The binder covers a mostly helical surface of a bromo domain-containing protein from Endopterygota. The site joins the target's C-terminal helix to the starts of two other helices and their neighboring loops. The binder is a 67-residue minibinder with three helices.

Target sequence: MSKRRRTSSITSKSQEDDSLDSLEASTSSGPTMRKRKRHQDPVELIQQLYDMVRNHKKKDGSLLCDTFIRIPKRRQEPGYYDVVSNPIDLLKVQQKLRTDEYENVDELQSDIELLVNNTKSFYKRTSQEHKDASELWELFISTKNNSTTAAIKNFSS

Starting binder: PLTGEEFYEKLQKKYGPRMSLLNLITYAKNYAKNLPDKEKKKFYSFFAKEIAEQLKEEEEEAKKANQ

Backbone model:
Amino acid sequence: MSKRRRTSSITSKSQEDDSLDSLEASTSSGPTMRKRKRHQDPVELIQQLYDMVRNHKKKDGSLLCDTFIRIPKRRQEPGYYDVVSNPIDLLKVQQKLRTDEYENVDELQSDIELLVNNTKSFYKRTSQEHKDASELWELFISTKNNSTTAAIKNFSS
Amino acid sequence: PLTGEEFYEKLQKKYGPRMSLLNLITYAKNYAKNLPDKEKKKFYSFFAKEIAEQLKEEEEEAKKANQ
């Protein structure tokens, strides 16, 4: 139904992958436009890690990441910008994913860490925002570790 | 084509001396895909050794933090 995957493949480089620069020499082996799951491709891995974290639900069923989608606007919370010199939110991270601005997972990790540290710098340690930021960081690191374990198992073949 | 050691040195110069294991594995596999079989075997052997060494270091750090 909403089968706009072709459009996605043009903007997102991982799936239907005709588009791409780094090694786009047709990541697909014949049939084109098919999503091709090439584990350990940097771009696909970055997107996979982001999606797993983005879709994580807390015990109450709400998405953990919803708190981090948008930082307050400067007019609404000027004190935020007095404490945080390099603001970032998940809208920006998603934008960078769409435009292929991340070369590898460590660059994504740096932006997630920045977002987490910004949140912890502004909100009190007892606040829900501070607790959610800690949970986000632990989730990201745990997810990356699981991906690392899988990559190691698949490497020595 | 580069050997595993030469490729590792280039990665370290570009991304720093201690990139994550996940990045290291991902870049190594991506480069090795198109290597001739003989060079691919040597390449993988080099990186399997580097991965094992980094895992050992991480395990030792984890034991230390646990004490």

All structures and binding effects here are computed from modelled interfaces, and none is measured.

At the start, binder helices 2 and 3 lie against target T148, A151, I152 and F155, with helix 2 also reaching P42, L45, V105 and S147. Binder Y15, S20, N23 and Y27 hydrogen-bond along the target's E103–D106 stretch. Each trial is made on, and compared with, the baseline, meaning the best design so far.

## Trial 1: Y44K+A48M

Predicted affinity for the Y44K+A48M variant goes up. Both positions are in binder helix 3. K44 keeps the tyrosine's contact with target F155 and adds a hydrogen bond to its backbone. Where A48 only grazed F155, the longer M48 rests against F155 and S156. The pose shifts, and binder K29 trades its hydrogen bond to the backbone of target N154 for one to the side chain. Either substitution could explain the gain, and both enter the baseline.

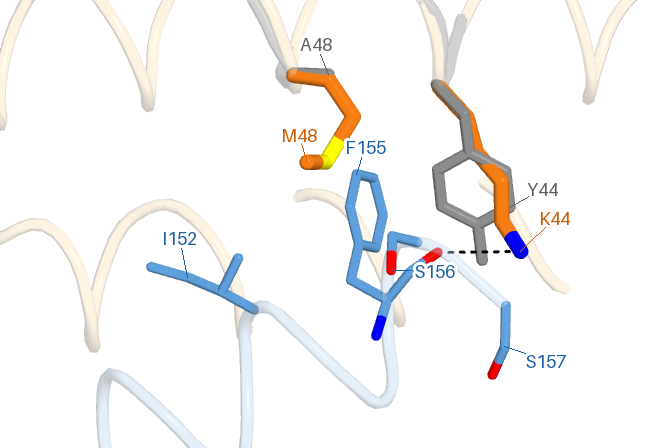
Y44K+A48M near target I152, F155, S156 and S157, with the old binder laid onto the new pose, old side chains in gray, new ones in orange and target residues in blue. Throughout, dashed lines are the polar contacts of just the one model drawn; the text follows the consensus of the predictions, so the two can differ.

## Trial 2: I51M

In a word, the prediction for I51M is worse. Methionine at this helix 3 position touches target I152 and F155 just as isoleucine does, and binder M48 now reaches I152 too. The contacts do not explain the loss, though the stiffer, branched isoleucine may fit more snugly. I51 stays.

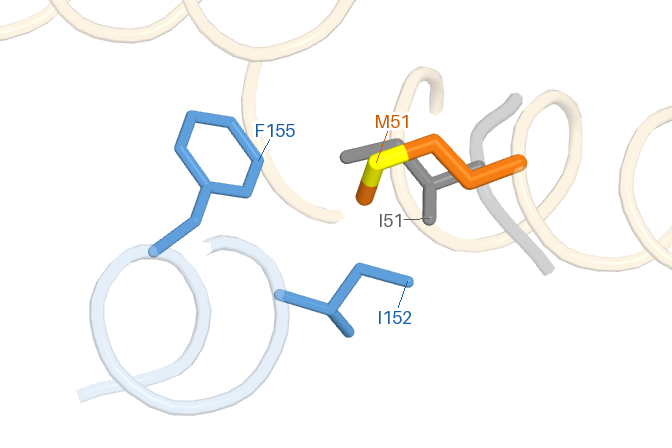
I51M beside target I152 and F155.

## Trial 3: T26L

The T26L form of the binder is predicted to grip the target more tightly. Position 26, in helix 2, sits against target P42 before and after, although the pose shifts. A fully nonpolar side chain probably suits the proline ring better than threonine with its hydroxyl. L26 joins the baseline.

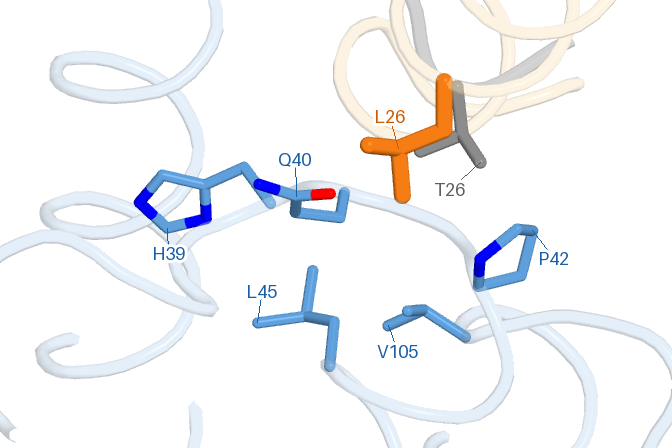
T26L with target H39, Q40, P42, L45 and V105.

## Trial 4: Y15E+M19Y

Predicted affinity for Y15E+M19Y falls sharply. In binder helix 1, Y15's hydrogen bond to target E103 gives way to two negative charges close together. Loop position 19 only brushes target D106 with either side chain. As the pose shifts, binder L26 gains target L45, but binder L22, N23 and K29 lose interactions with K144, N104 and N154, respectively. Repulsion is a plausible cause, though Y15E is not tested alone. Neither substitution is kept.

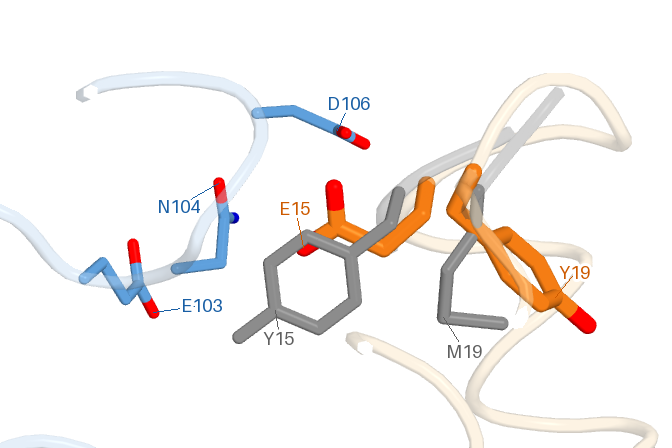
Y15E+M19Y near target E103, N104 and D106.

## Trial 5: Y27N+K29N+N30Q

Summed up in a word, Y27N+K29N+N30Q is predicted to be better. All three positions are in binder helix 2. N27 gives up the tyrosine's packing and hydrogen bond with target N104. N29 stays against F155 but lacks the lysine's bond to N154, and position 30 has no lasting contact either way. The pose shifts, also costing the hydrogen bonds from binder Y15 to E103 and from binder N23 to N104 and the V105 backbone.

These losses do not explain a gain, but they suggest that those bonds are dispensable. All three substitutions are carried forward.

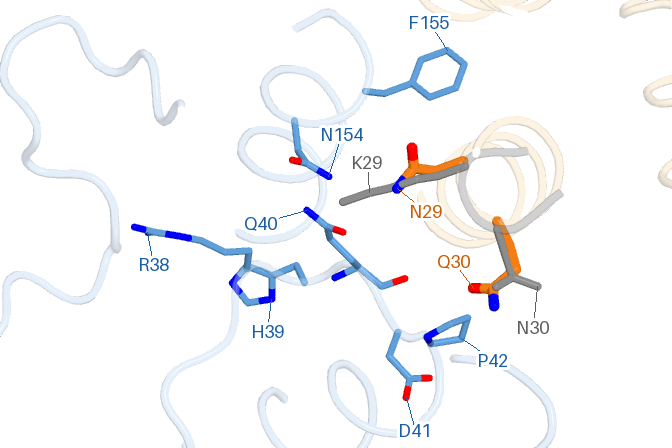
K29N and N30Q with target R38, H39, Q40, D41, P42, N154 and F155.

## Trial 6: L22N+L26Y+M48F

The L22N+L26Y+M48F binder is expected to hold the target far less tightly. It cannot be placed reliably, so its contacts are unknown. In the baseline, binder L22 nestles among target L45, V105, S147 and T148, L26 meets P42, and M48 meets F155 and S156. A polar amide may suit the first site poorly, and rings may crowd the other two, but the effects cannot be separated. The baseline stands.

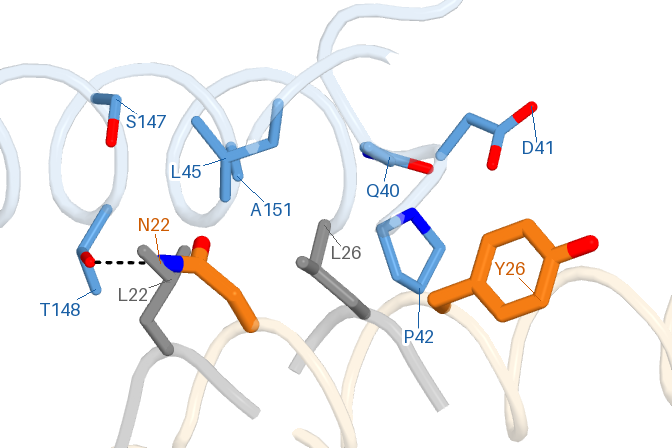
L22N and L26Y with target Q40, D41, P42, L45, S147, T148 and A151.

## Trial 7: M48L+L55F

Predicted affinity goes down with M48L+L55F. Both helix 3 positions keep their target partners, F155 and S156 for position 48 and I152 for position 55. The contacts leave the drop unexplained, and either new shape could be the poorer fit. M48 and L55 remain.

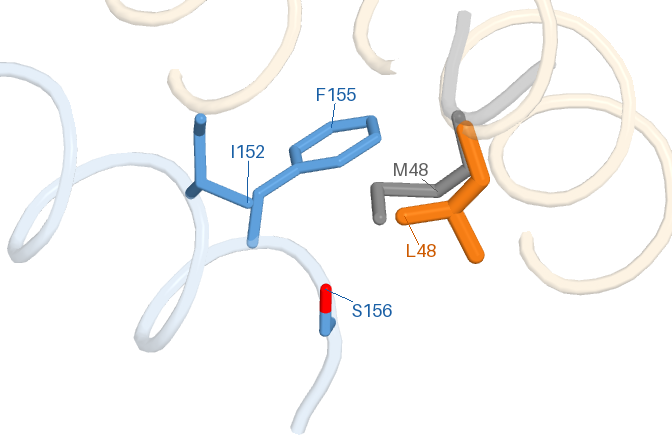
M48L beside target I152, F155 and S156.

## Trial 8: K14D+I25L

The computed verdict on K14D+I25L is much worse. In the baseline, K14 in binder helix 1 forms a salt bridge with target E103. Aspartate, shorter and negative, makes no stable contact. In helix 2, L25 touches target A151, I152 and F155 as isoleucine does. The lost bridge is the visible change, but altered branching at position 25 may also matter. Both substitutions are dropped.

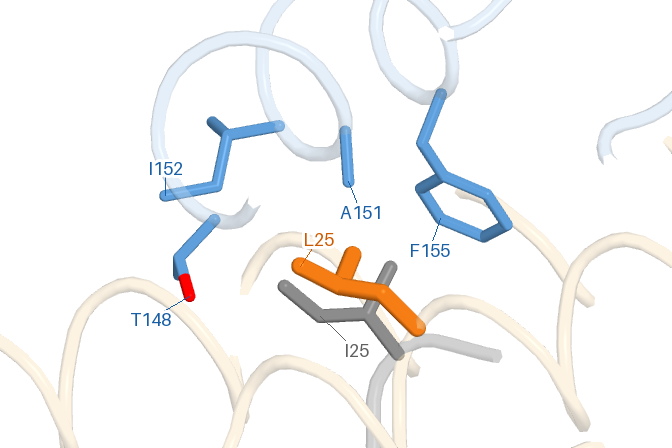
I25L with target T148, A151, I152 and F155.

## Trial 9: L22E+N29T

The L22E+N29T form is predicted to grip much more loosely. No dependable placement emerges. Glutamate would bring a charge into binder L22's niche by target L45 and V105, where shedding water is likely to be costly. N29T also changes a helix 2 residue that touches target F155, so it may contribute. The baseline is unchanged.

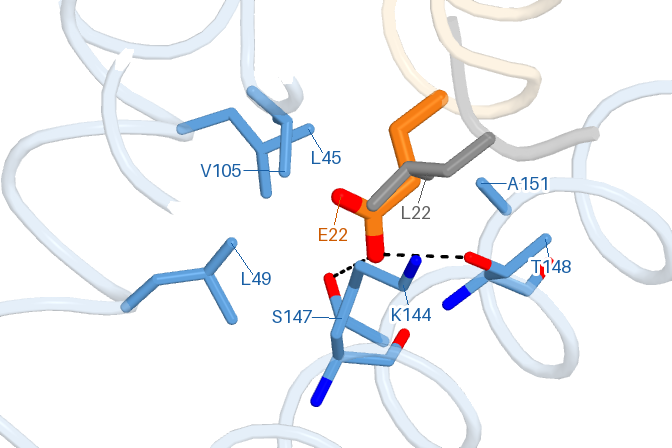
L22E with target L45, L49, V105, K144, S147, T148 and A151.

## Trial 10: K14R

Predicted affinity for K14R stays about the same. Arginine preserves the salt bridge to target E103, and binder Y15 regains its hydrogen bond to that residue without evident benefit. Either long, positive side chain seems to serve. K14 is retained.

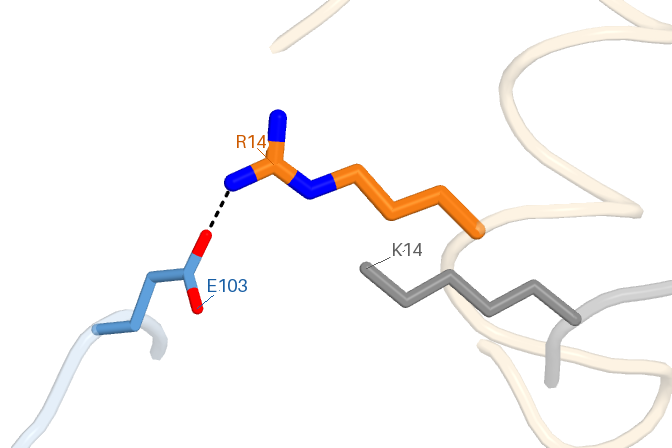
K14R beside target E103.

## Trial 11: L22F

Put briefly, the prediction for L22F is far worse. This substitution alone leaves the binder without a reliable position on the target. Phenylalanine is hydrophobic, but its rigid ring probably cannot fit where leucine sits among target L45, V105, S147 and T148. Together with the asparagine and glutamate variants, this suggests that the niche needs both a particular size and a nonpolar surface. L22 stays.

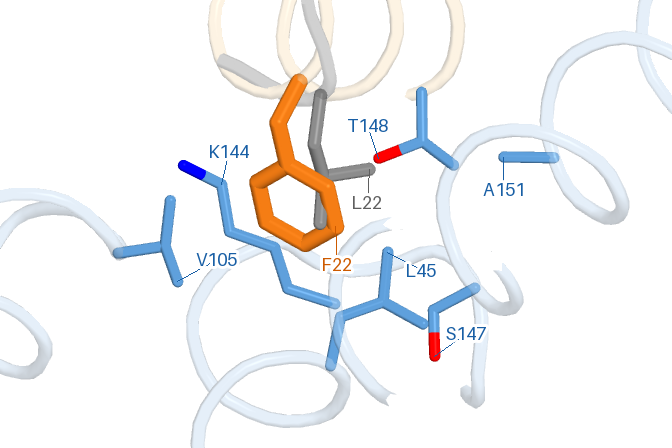
L22F with target L45, V105, K144, S147, T148 and A151.

## Trial 12: L26A+Q30L+K33P

The L26A+Q30L+K33P binder has a far weaker predicted hold. Its placement is too uncertain to read contacts from. Alanine would remove most of the side chain covering target P42. Binder Q30 and K33 have no persistent target contacts, but proline lacks a backbone NH and could distort helix 2. No single cause is isolated, and none of the three is kept.

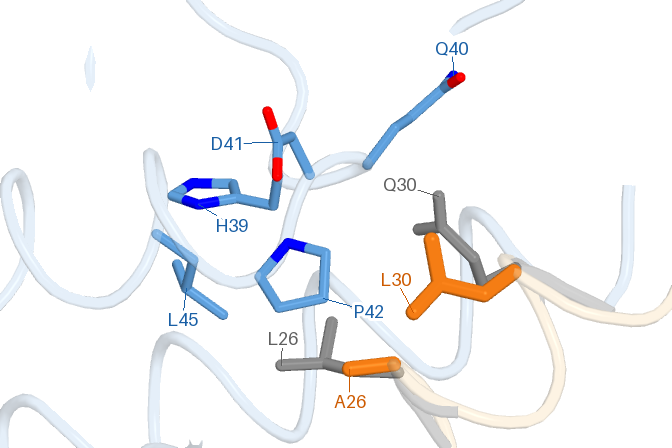
L26A and Q30L with target H39, Q40, D41, P42 and L45, the variant laid onto the earlier design's pose.

## Trial 13: K14Y+R18N+S20Y

Predicted affinity for K14Y+R18N+S20Y drops steeply. The modelled complex is not trustworthy, so only the old contacts offer clues. Binder K14 pairs with target E103, while in the binder's loop R18 skims target D106 and S20 hydrogen-bonds to it through both backbone and side chain. The variant removes two positive charges near these acids and swaps a small serine for a bulky ring, any of which could hurt. The baseline holds.

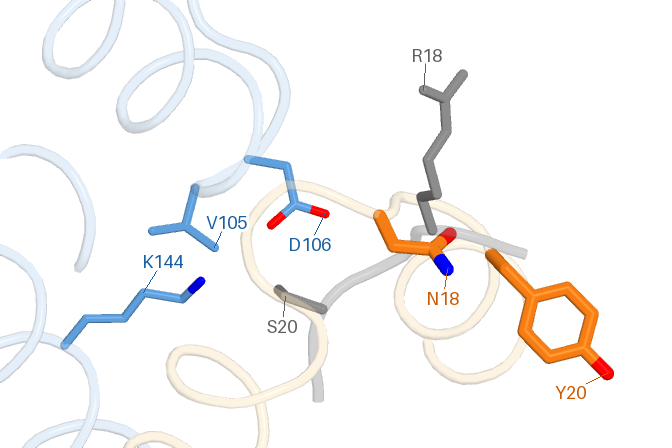
S20Y and R18N with target V105, D106 and K144, the variant laid onto the earlier design's pose.

## Trial 14: A28R

In short, A28R is predicted to be much worse. Binder A28, in helix 2, lies against target F155, and with arginine there no convincing binding arrangement is found. A space suited to a methyl group probably cannot take a long, charged side chain. A28 remains.

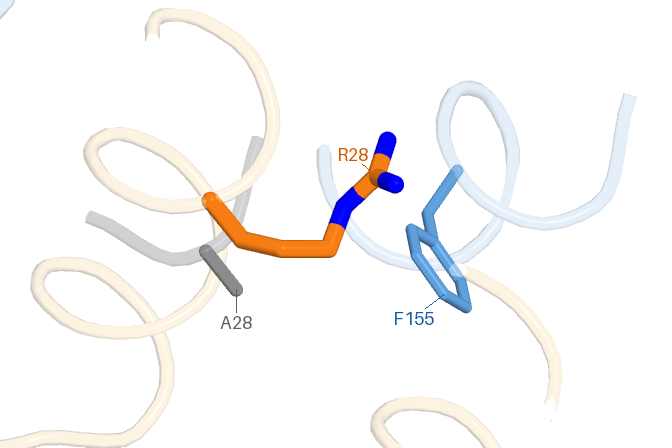
A28R beside target F155.

## Trial 15: L26V+A62Q

The L26V+A62Q form is expected to grip about as tightly as the baseline. V26 still meets target P42, and position 62 in helix 3 has no regular target contact before or after. Binder Q30 now touches P42, and Y15 bonds to E103. Valine is about the size of the original threonine, which supports the idea that nonpolar character matters more here than length. Neither substitution is adopted.

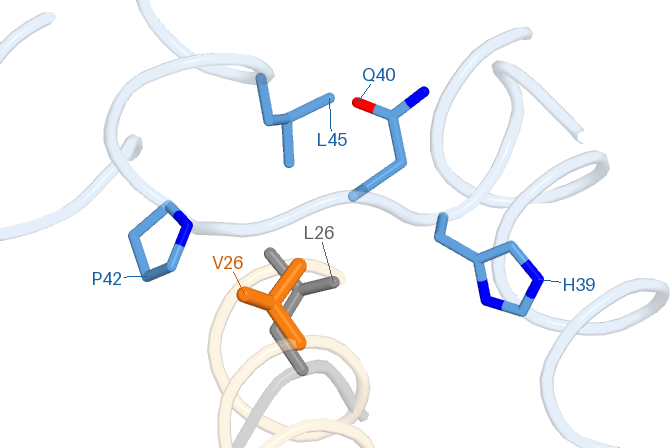
L26V with target H39, Q40, P42 and L45.

## Trial 16: F47W

Predicted affinity decreases with F47W. Both rings at this helix 3 position contact target F155, and the variant also restores the bond from binder Y15 to target E103. The contacts give no reason for the decline, though the larger indole may sit awkwardly among the other residues around F155. F47 stays.

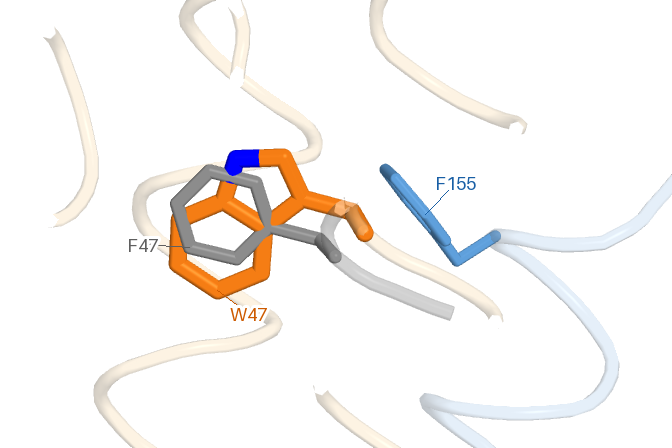
F47W beside target F155.

## Trial 17: L26M

In a word, L26M is neutral in the prediction. Methionine extends the contact from target P42 to Q40, D41 and L45, while binder Q30 picks up P42 and Y15 bonds to E103. The wider reach brings no clear gain, perhaps because covering P42 is the main job at this position. L26 is retained.

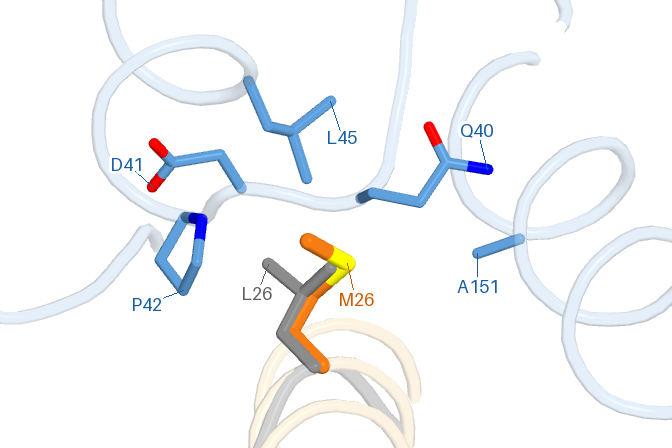
L26M with target Q40, D41, P42, L45 and A151, the old binder laid onto the new pose.

## The best design

The best design is the baseline from trial 5, which carries T26L+Y27N+K29N+N30Q+Y44K+A48M. It is predicted to bind far better than the start, and its interface is modelled with confidence.

Final binder: PLTGEEFYEKLQKKYGPRMSLLNLILNANQYAKNLPDKEKKKFKSFFMKEIAEQLKEEEEEAKKANQ

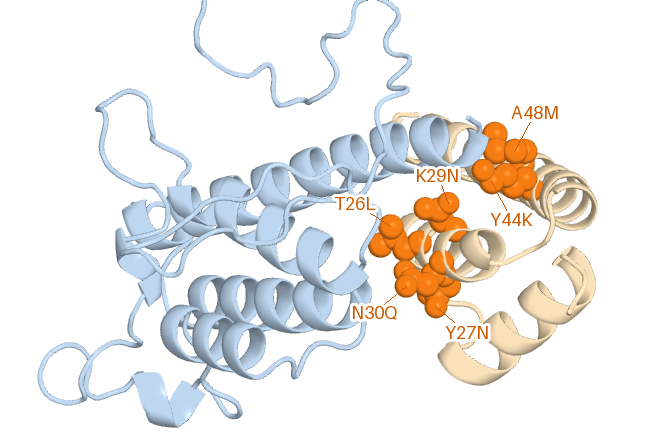
The whole final complex, with the target in pale blue, the binder in pale orange and side chains that differ from the start as orange spheres.

## What this target wants

The predictions favor a closely fitted, largely nonpolar face against the target's C-terminal helix. Target F155 is surrounded by binder I25, A28, N29, K44, F47, M48 and I51, while I25, I51 and L55 cover I152, and L21 meets T148. The favored pattern keeps alanine at 28, phenylalanine at 47 and isoleucine at 51. Lysine at 44, which bonds to the F155 backbone, and methionine at 48 are supported as a pair.

Leucine is the preferred residue at binder position 22, among target L45, V105, S147 and T148. Position 26 is more forgiving, with leucine, valine and methionine doing similarly against P42.

At the acidic edge, the predictions favor lysine or arginine at binder position 14 for target E103. The best design also keeps S20 bonded to D106, though that position is never varied alone.

The predictions argue against extra bulk at binder positions 22, 28 and 47. With less certainty, since these come in combinations, they also disfavor polar residues at 22, acids near target E103 and proline in helix 2. Added contacts or hydrogen bonds do not by themselves signal better predicted binding.